# Design review: a nanobody against an Undibacterium monooxygenase

The target was antibiotic biosynthesis monooxygenase from Undibacterium.

Target sequence: MFASGYYMTAELRIKDETRVDETLAALLKLASITRTEPGCRLFMLHQDVIDKQHLFLWEGWDNESALATHLAAPHTQTYFALDLTEVLLNVGTAALL

Starting nanobody (VHH), numbered sequentially along the chain: QVQLVESGGGLVRTGGSLRLSCAASGSRLYAIAFKWYRQAPGLQREWIATIFSSGRTDYASSVEGRFTGSRENEETVYLYLNNLEPEDTAVYYCEVLIYGRPGEYWGQGTQVTVSS

Every structure and every effect on binding described here was predicted by computer, not measured.

## Candidate 1

The starting nanobody received p.Ser54Gly/p.Asp58Gly/p.Gly103Ser. In CDR2, Ser54 had hydrogen-bonded to target Glu64 through both side chain and backbone, while Asp58 grazed target Ser65. In CDR3, the Gly103 backbone had hydrogen-bonded to target Gln77.

The calculation strongly disfavored this combination and yielded no reliable pose. Losing the serine hydroxyl or the flexibility of Gly103 may have contributed.

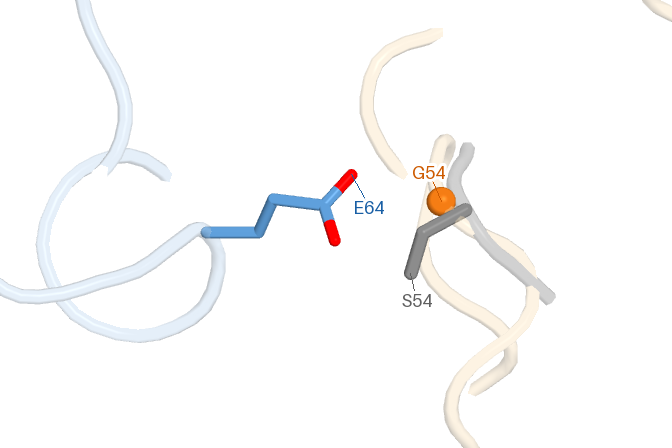
p.Ser54Gly is overlaid on the earlier pose beside target Glu64, with the old side chain gray, the new residue orange and the target blue. Throughout, dashed lines are the polar contacts of just the one model drawn; the text counts only contacts that most of the models share.

## Candidate 2

In p.Ser54Asn/p.Tyr99Leu, the serine that bonded to target Glu64 changed along with CDR3 Tyr99. That tyrosine had nestled among target Met8, Ala10, Glu59, Leu71, Val87 and Asn90, hydrogen-bonding to Glu59.

The pair was heavily disfavored, and its placement was uncertain. Leucine is shorter than tyrosine and has no hydroxyl to offer Glu59, a plausible cost.

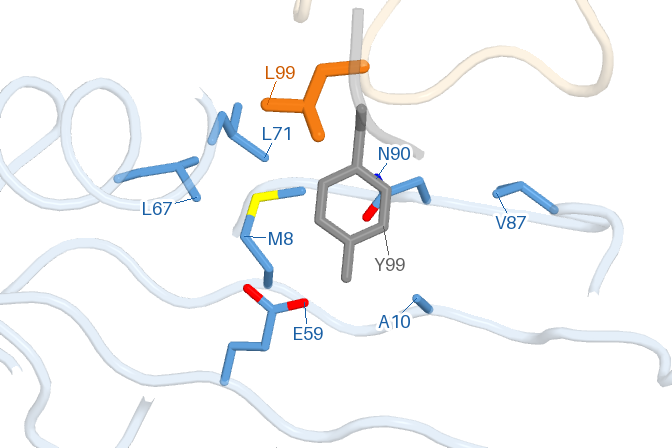
p.Tyr99Leu is shown among target Met8, Glu59, Leu71 and Val87.

## Candidate 3

Both mutations in p.Tyr99Trp/p.Gly103Asp fell in CDR3, at the residues hydrogen-bonded to target Glu59 and Gln77, respectively.

Relative to the start, the candidate was strongly disfavored. No dependable complex emerged. Tryptophan may have been too bulky for the tyrosine's pocket, or aspartate may have strained the loop.

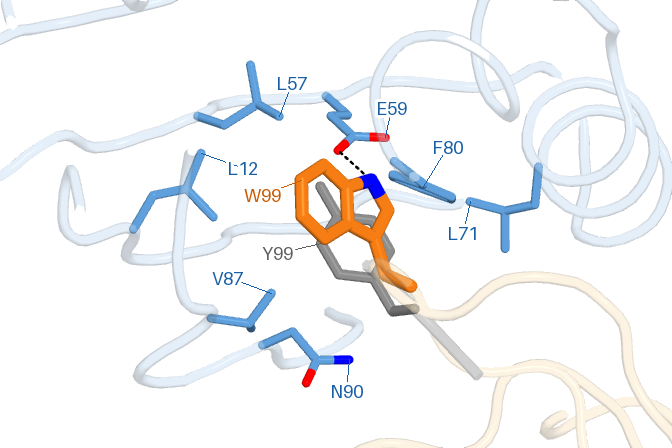
p.Tyr99Trp appears with target Leu57, Glu59, Leu71 and Phe80.

## Candidate 4

All three loops changed in p.Tyr30Asn/p.Ser53Ala/p.Tyr99Pro. CDR1 Tyr30 had rested against target Asn90, CDR2 Ser53 had hydrogen-bonded to target Glu64, and Tyr99 had filled the pocket at target Glu59.

The calculation disfavored the set by a wide margin and could not settle on a pose. Proline removed the aromatic ring and restricted the backbone, either of which could have disrupted CDR3.

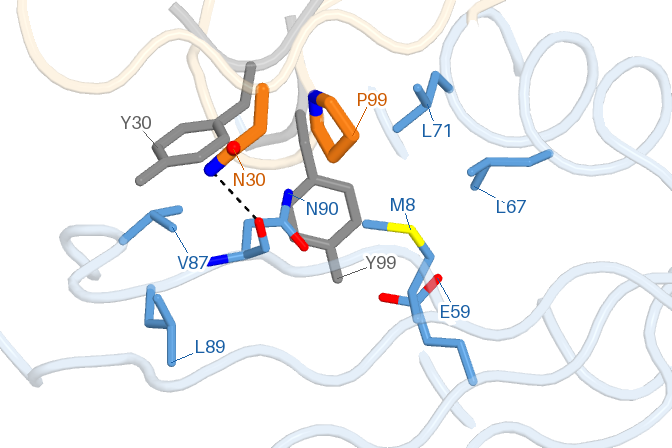
p.Tyr99Pro and p.Tyr30Asn are drawn with target Glu59, Val87 and Asn90.

## Candidate 5

With p.Tyr99Glu/p.Gly103Ala, the binder's hydrogen-bond partners for target Glu59 and Gln77 were again replaced.

This was strongly disfavored, leaving the start as the current lead. There was no trustworthy structure, but a carboxylate would be expected to suit neither the pocket's nonpolar walls nor the like charge of Glu59.

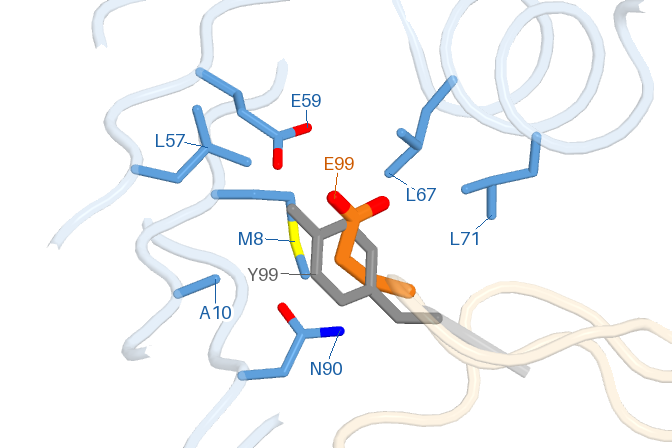
p.Tyr99Glu is shown with target Met8, Glu59 and Leu71.

## Candidate 6

Next came p.Phe52Arg/p.Gly100Asn/p.Pro102Trp. CDR2 Phe52 had lain across target Glu64 and Ser65. In CDR3, Gly100 had brushed target Phe80 and Val87, and Pro102 had leaned on Phe80.

The candidate was sharply disfavored and could not be placed reliably. Larger side chains may have crowded CDR3 against Phe80, although losing the Phe52 ring could also have mattered.

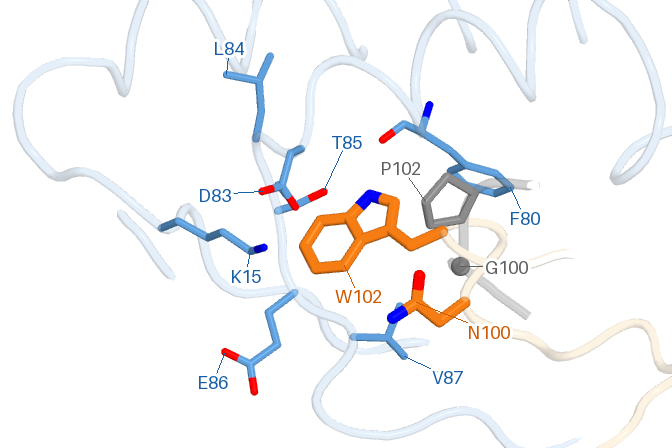
p.Pro102Trp and p.Gly100Asn are overlaid on the earlier pose near target Phe80, Glu86 and Val87.

## Candidate 7

Two aliphatic residues changed in p.Ile32Val/p.Ile98Leu. CDR1 Ile32 had touched the target's helical residues Leu67 and Leu71, whereas CDR3 Ile98 had no consistent partner.

The calculation favored the pair, which became the current lead. Val32 kept both leucine contacts, and Leu98 only skimmed target Leu71 and Phe80. Elsewhere, binder Arg28 gained a salt bridge to target Glu86, while Tyr30 reached target Val87 and hydrogen-bonded to the backbone of target Leu88. Subtle changes in shape may have let CDR1 settle against that strand.

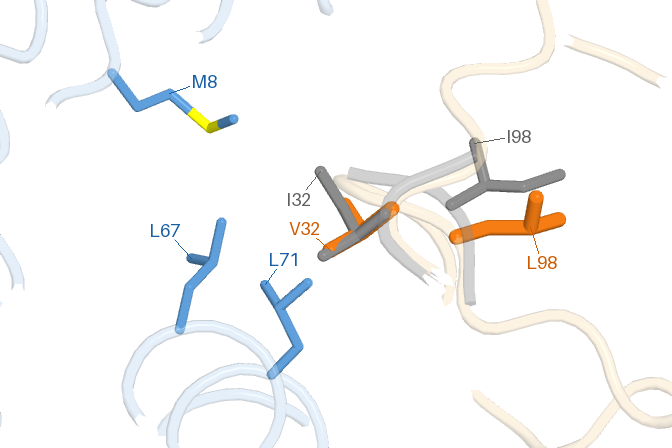
p.Ile32Val and p.Ile98Leu appear with target Met8, Leu67 and Leu71.

## Candidate 8

The current lead then received p.Ala31Ile/p.Leu97Val/p.Pro102Ala. CDR1 Ala31 had made no lasting contact. In CDR3, Leu97 had touched target Ala68 and Leu71, and Pro102 had touched target Phe80 and Ala81.

These mutations were favored and carried forward. Ile31 still lacked a steady partner, Val97 kept only Leu71, and Ala102 retained both of proline's neighbors. Binder Tyr30 added a hydrogen bond to the target's Val87 backbone, while Ser53 lost one to target Tyr6 and its backbone bond to target Glu64. The contacts did not clearly explain the gain.

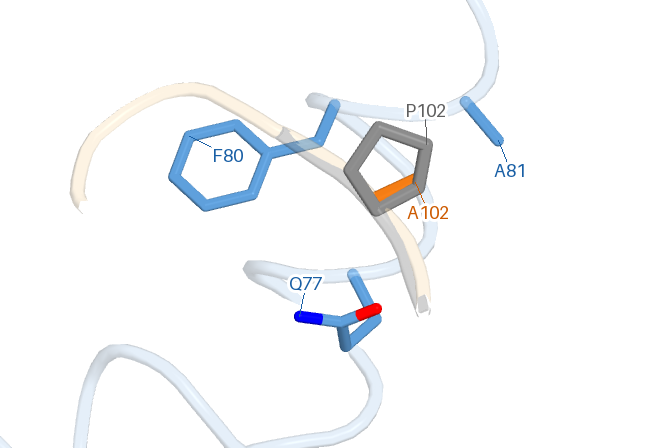
p.Pro102Ala is shown beside target Gln77, Phe80 and Ala81.

## Candidate 9

On this background, p.Tyr99Leu/p.Gly103Thr replaced the tyrosine still bonded to target Glu59 and the glycine still bonded to target Gln77.

The result was heavily disfavored, with no convincing pose. Leu99 was shared with candidate 2, casting suspicion on it, but branched threonine could also have distorted the loop.

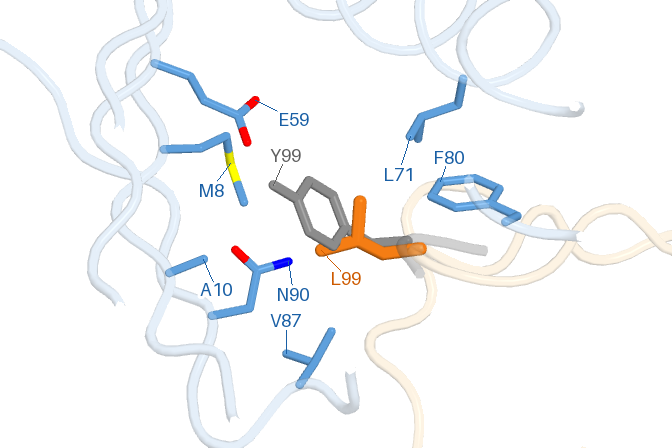
p.Tyr99Leu is drawn among target Ala10, Glu59, Leu71 and Val87.

## Candidate 10

In p.Tyr30Glu/p.Leu98Met/p.Gly100Tyr, the outgoing Tyr30 had lain along target Val87, Leu89 and Asn90, bonding to the Val87 and Leu88 backbone. Binder Leu98 and Gly100 had made only glancing contacts around target Phe80.

The calculation strongly disfavored the trio. Tyr100 reached target Leu30, Leu57, Leu71 and Phe80 and hydrogen-bonded to target His70, but Glu30 and Met98 scarcely met the target. Binder Val97 gained target Ala68, and Ala102 lost target Ala81. The new contacts apparently did not compensate for loosening CDR1 from the strand.

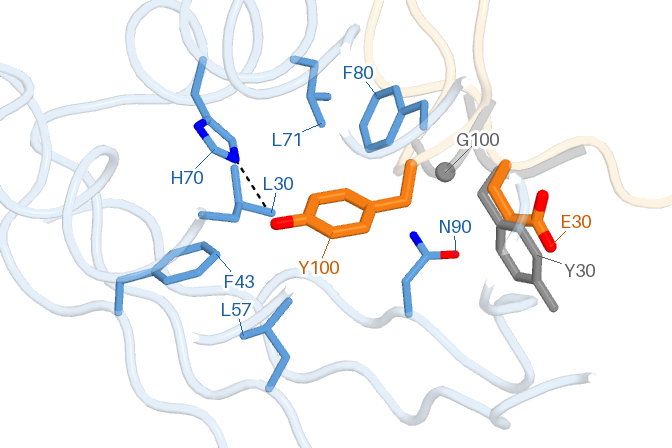
p.Gly100Tyr and p.Tyr30Glu appear with target Leu57, His70, Phe80 and Asn90.

## Candidate 11

Adjacent CDR3 residues changed in p.Leu98Ile/p.Tyr99Ile. Leu98 had grazed target Leu71 and Phe80, while Tyr99 had occupied the pocket at target Glu59.

The pair was disfavored by a large margin. Ile98 brushed Phe80, and Ile99 retained only target Leu71 and Asn90, with no bond to Glu59. Binder Tyr30 also lost its bond to target Val87. Because the starting design had accommodated Ile98, the underfilled pocket seemed the likelier cause.

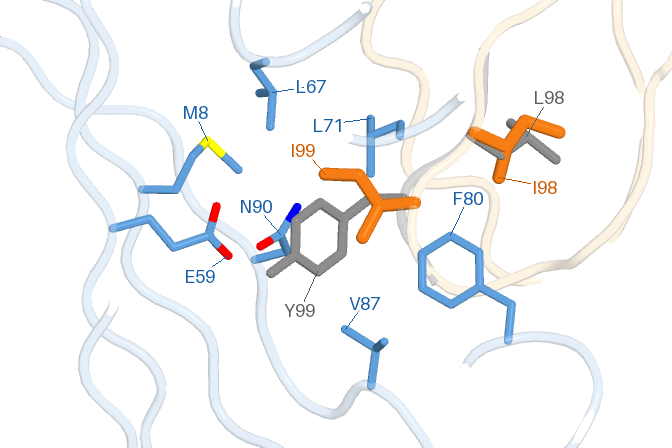
p.Tyr99Ile and p.Leu98Ile are shown with target Glu59, Leu71, Phe80 and Asn90.

## Candidate 12

The mutations p.Tyr30Ser/p.Val32Met/p.Gly103Asn replaced residues that had contacted the target's Val87–Asn90 stretch, its Leu67 and Leu71, and its Gln77, respectively.

They were strongly disfavored. Ser30 hydrogen-bonded to Asn90, Met32 touched target Met8 and Leu71, and Asn103 had no stable contact. Binder Arg28 lost its salt bridge to target Glu86, and Ala102 left target Ala81. Weakening both CDR1 and CDR3 contacts probably outweighed the additions.

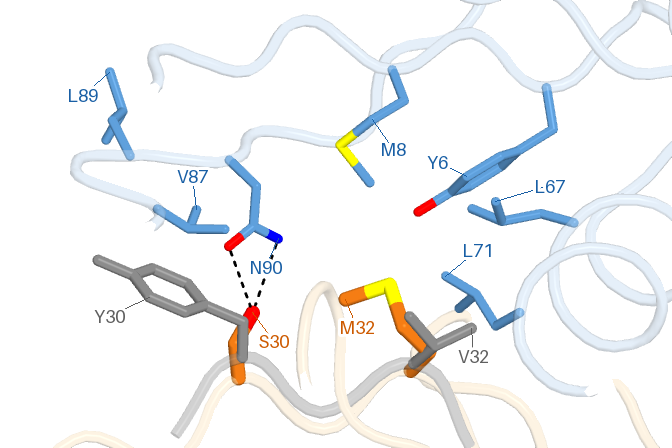
p.Val32Met and p.Tyr30Ser are drawn with target Met8, Leu71 and Asn90.

## Candidate 13

Within CDR1, p.Tyr30Asn/p.Val32Tyr replaced the tyrosine bonded to the backbone of target Val87 and Leu88, and the valine resting on target Leu67 and Leu71.

Favored by the calculation, this candidate became the current lead. Asn30 touched only target Asn90, but Tyr32 spread across target Tyr6, Glu64, Leu67, Ala68 and Leu71 and hydrogen-bonded to the Glu64 backbone. Binder Arg56 gained a salt bridge to Glu64, while the Ser53 side chain and Ser54 backbone lost their bonds to it. Broader coverage of the helix plausibly repaid the losses, though neither mutation was tested alone.

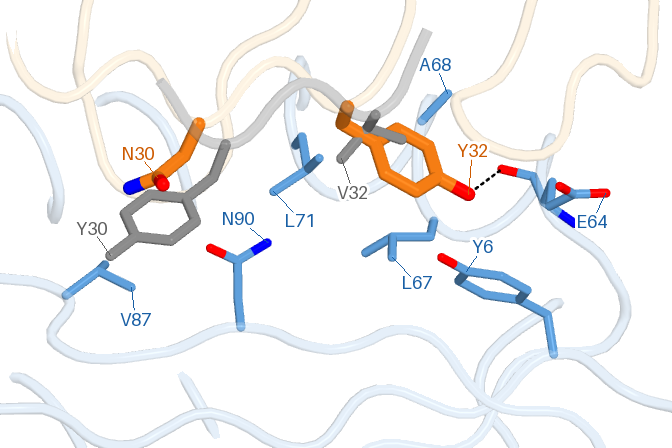
p.Val32Tyr and p.Tyr30Asn appear with target Tyr6, Glu64, Leu67 and Asn90.

## Candidate 14

In p.Tyr32Arg/p.Tyr99Arg, arginines replaced the ring covering the target's Glu64–Leu71 helical stretch and the ring bonded to target Glu59.

The calculation heavily disfavored them and left the pose unresolved. Despite the acidic neighbors, burying charge among nonpolar side chains was probably costly.

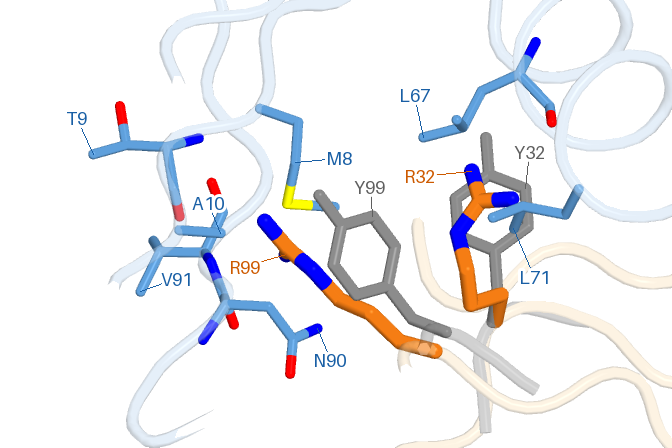
p.Tyr99Arg and p.Tyr32Arg are overlaid on the earlier pose near target Met8, Leu67 and Leu71.

## Candidate 15

The pair p.Phe52Ser/p.Arg101Tyr altered the ring lying over target Glu64 and Ser65 and a CDR3 arginine that had lightly touched target Gln77 and Phe80.

It was strongly disfavored. Ser52 hydrogen-bonded to Glu64, and Tyr101 lay against target Val87 and bonded to its backbone. Binder Asn30 also reached Val87, but Tyr32 lost its packing against Glu64. The added hydrogen bonds may have been poor substitutes for aromatic cover over the helix.

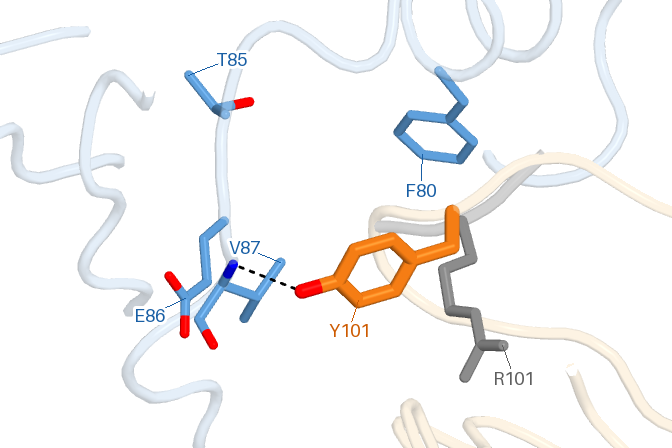
p.Arg101Tyr is shown beside target Phe80, Thr85, Glu86 and Val87.

## Candidate 16

Only CDR2 changed in p.Phe52Gln/p.Asp58Glu. Phe52 had covered target Glu64 and Ser65, and Asp58 had just reached Ser65.

The candidate was sharply disfavored, and no reliable arrangement was found. As with arginine and serine, a polar replacement for Phe52 may have sacrificed useful flat packing.

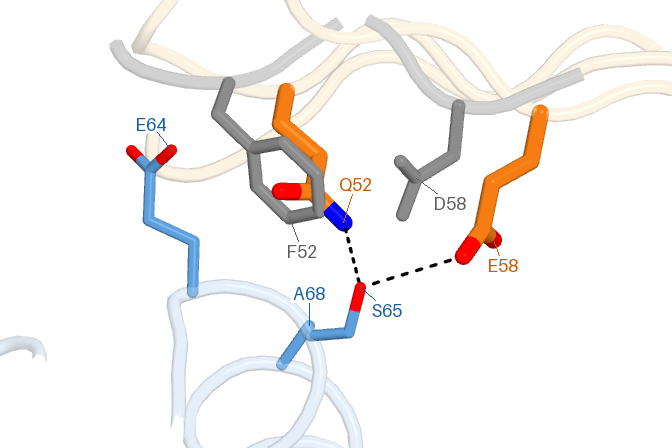
p.Phe52Gln and p.Asp58Glu are drawn with target Glu64, Ser65 and Ala68.

## Candidate 17

In p.Tyr32Asp/p.Tyr99Phe, the outgoing tyrosines had hydrogen-bonded to the backbone of target Glu64 and to target Glu59, respectively.

The calculation strongly disfavored the pair and gave no credible pose. Aspartate may have been repelled by Glu64, and phenylalanine lacked the hydroxyl for Glu59. The effect of that hydroxyl alone remained unknown.

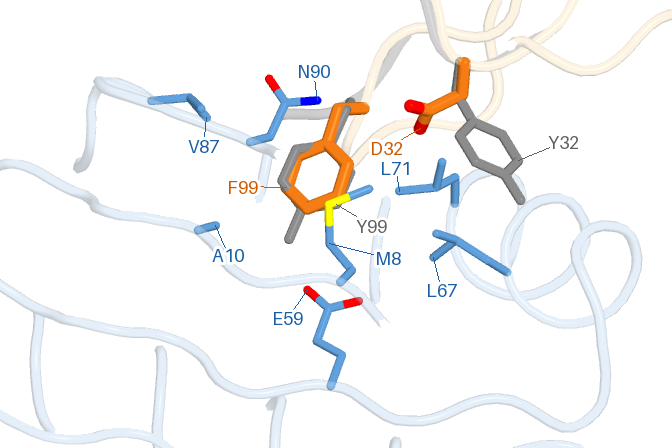
p.Tyr99Phe and p.Tyr32Asp are overlaid on the earlier pose near target Glu59, Leu67 and Leu71.

## The final design and what the predictions favored

Candidate 13 was the best design, strongly favored over the start and with a confidently predicted interface. It carried p.Tyr30Asn/p.Ala31Ile/p.Ile32Tyr/p.Leu97Val/p.Ile98Leu/p.Pro102Ala.

Final sequence: QVQLVESGGGLVRTGGSLRLSCAASGSRLNIYAFKWYRQAPGLQREWIATIFSSGRTDYASSVEGRFTGSRENEETVYLYLNNLEPEDTAVYYCEVVLYGRAGEYWGQGTQVTVSS

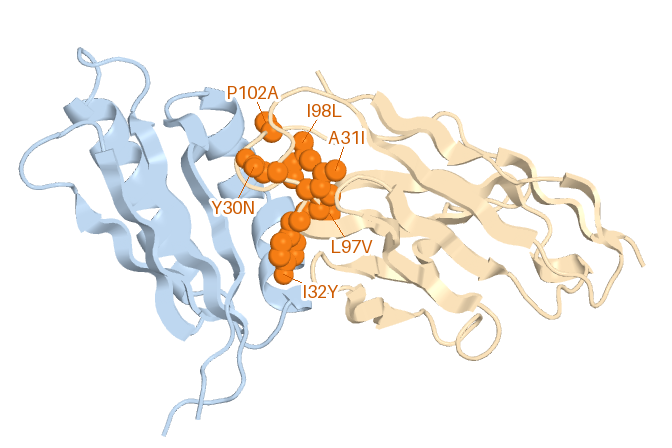
The whole final complex is shown with the target pale blue, the binder pale orange and side chains that differ from the start as orange spheres.

Because mutations always came in groups, preferences at single positions were inferred. The predictions favored a binder built on three aromatic residues. Tyr99 filled a largely nonpolar pocket and bonded to target Glu59, Tyr32 covered the target helix around Leu67 and Leu71, and Phe52 lay over target Glu64 and Ser65.

Around that core, the favored design paired binder Arg28 with target Glu86, and binder Ser54 and Arg56 with target Glu64. Compact side chains sufficed at binder Val97 and Ala102, against target Leu71 and Phe80, while Gly103 offered its backbone to target Gln77. Asparagine was accommodated at binder position 30 alongside Tyr32.

The predictions argued against replacing binder Tyr99 or Gly103, putting polar residues at 52, placing charge at 32, or enlarging Gly100. New contacts elsewhere did not rescue candidates that gave up these features.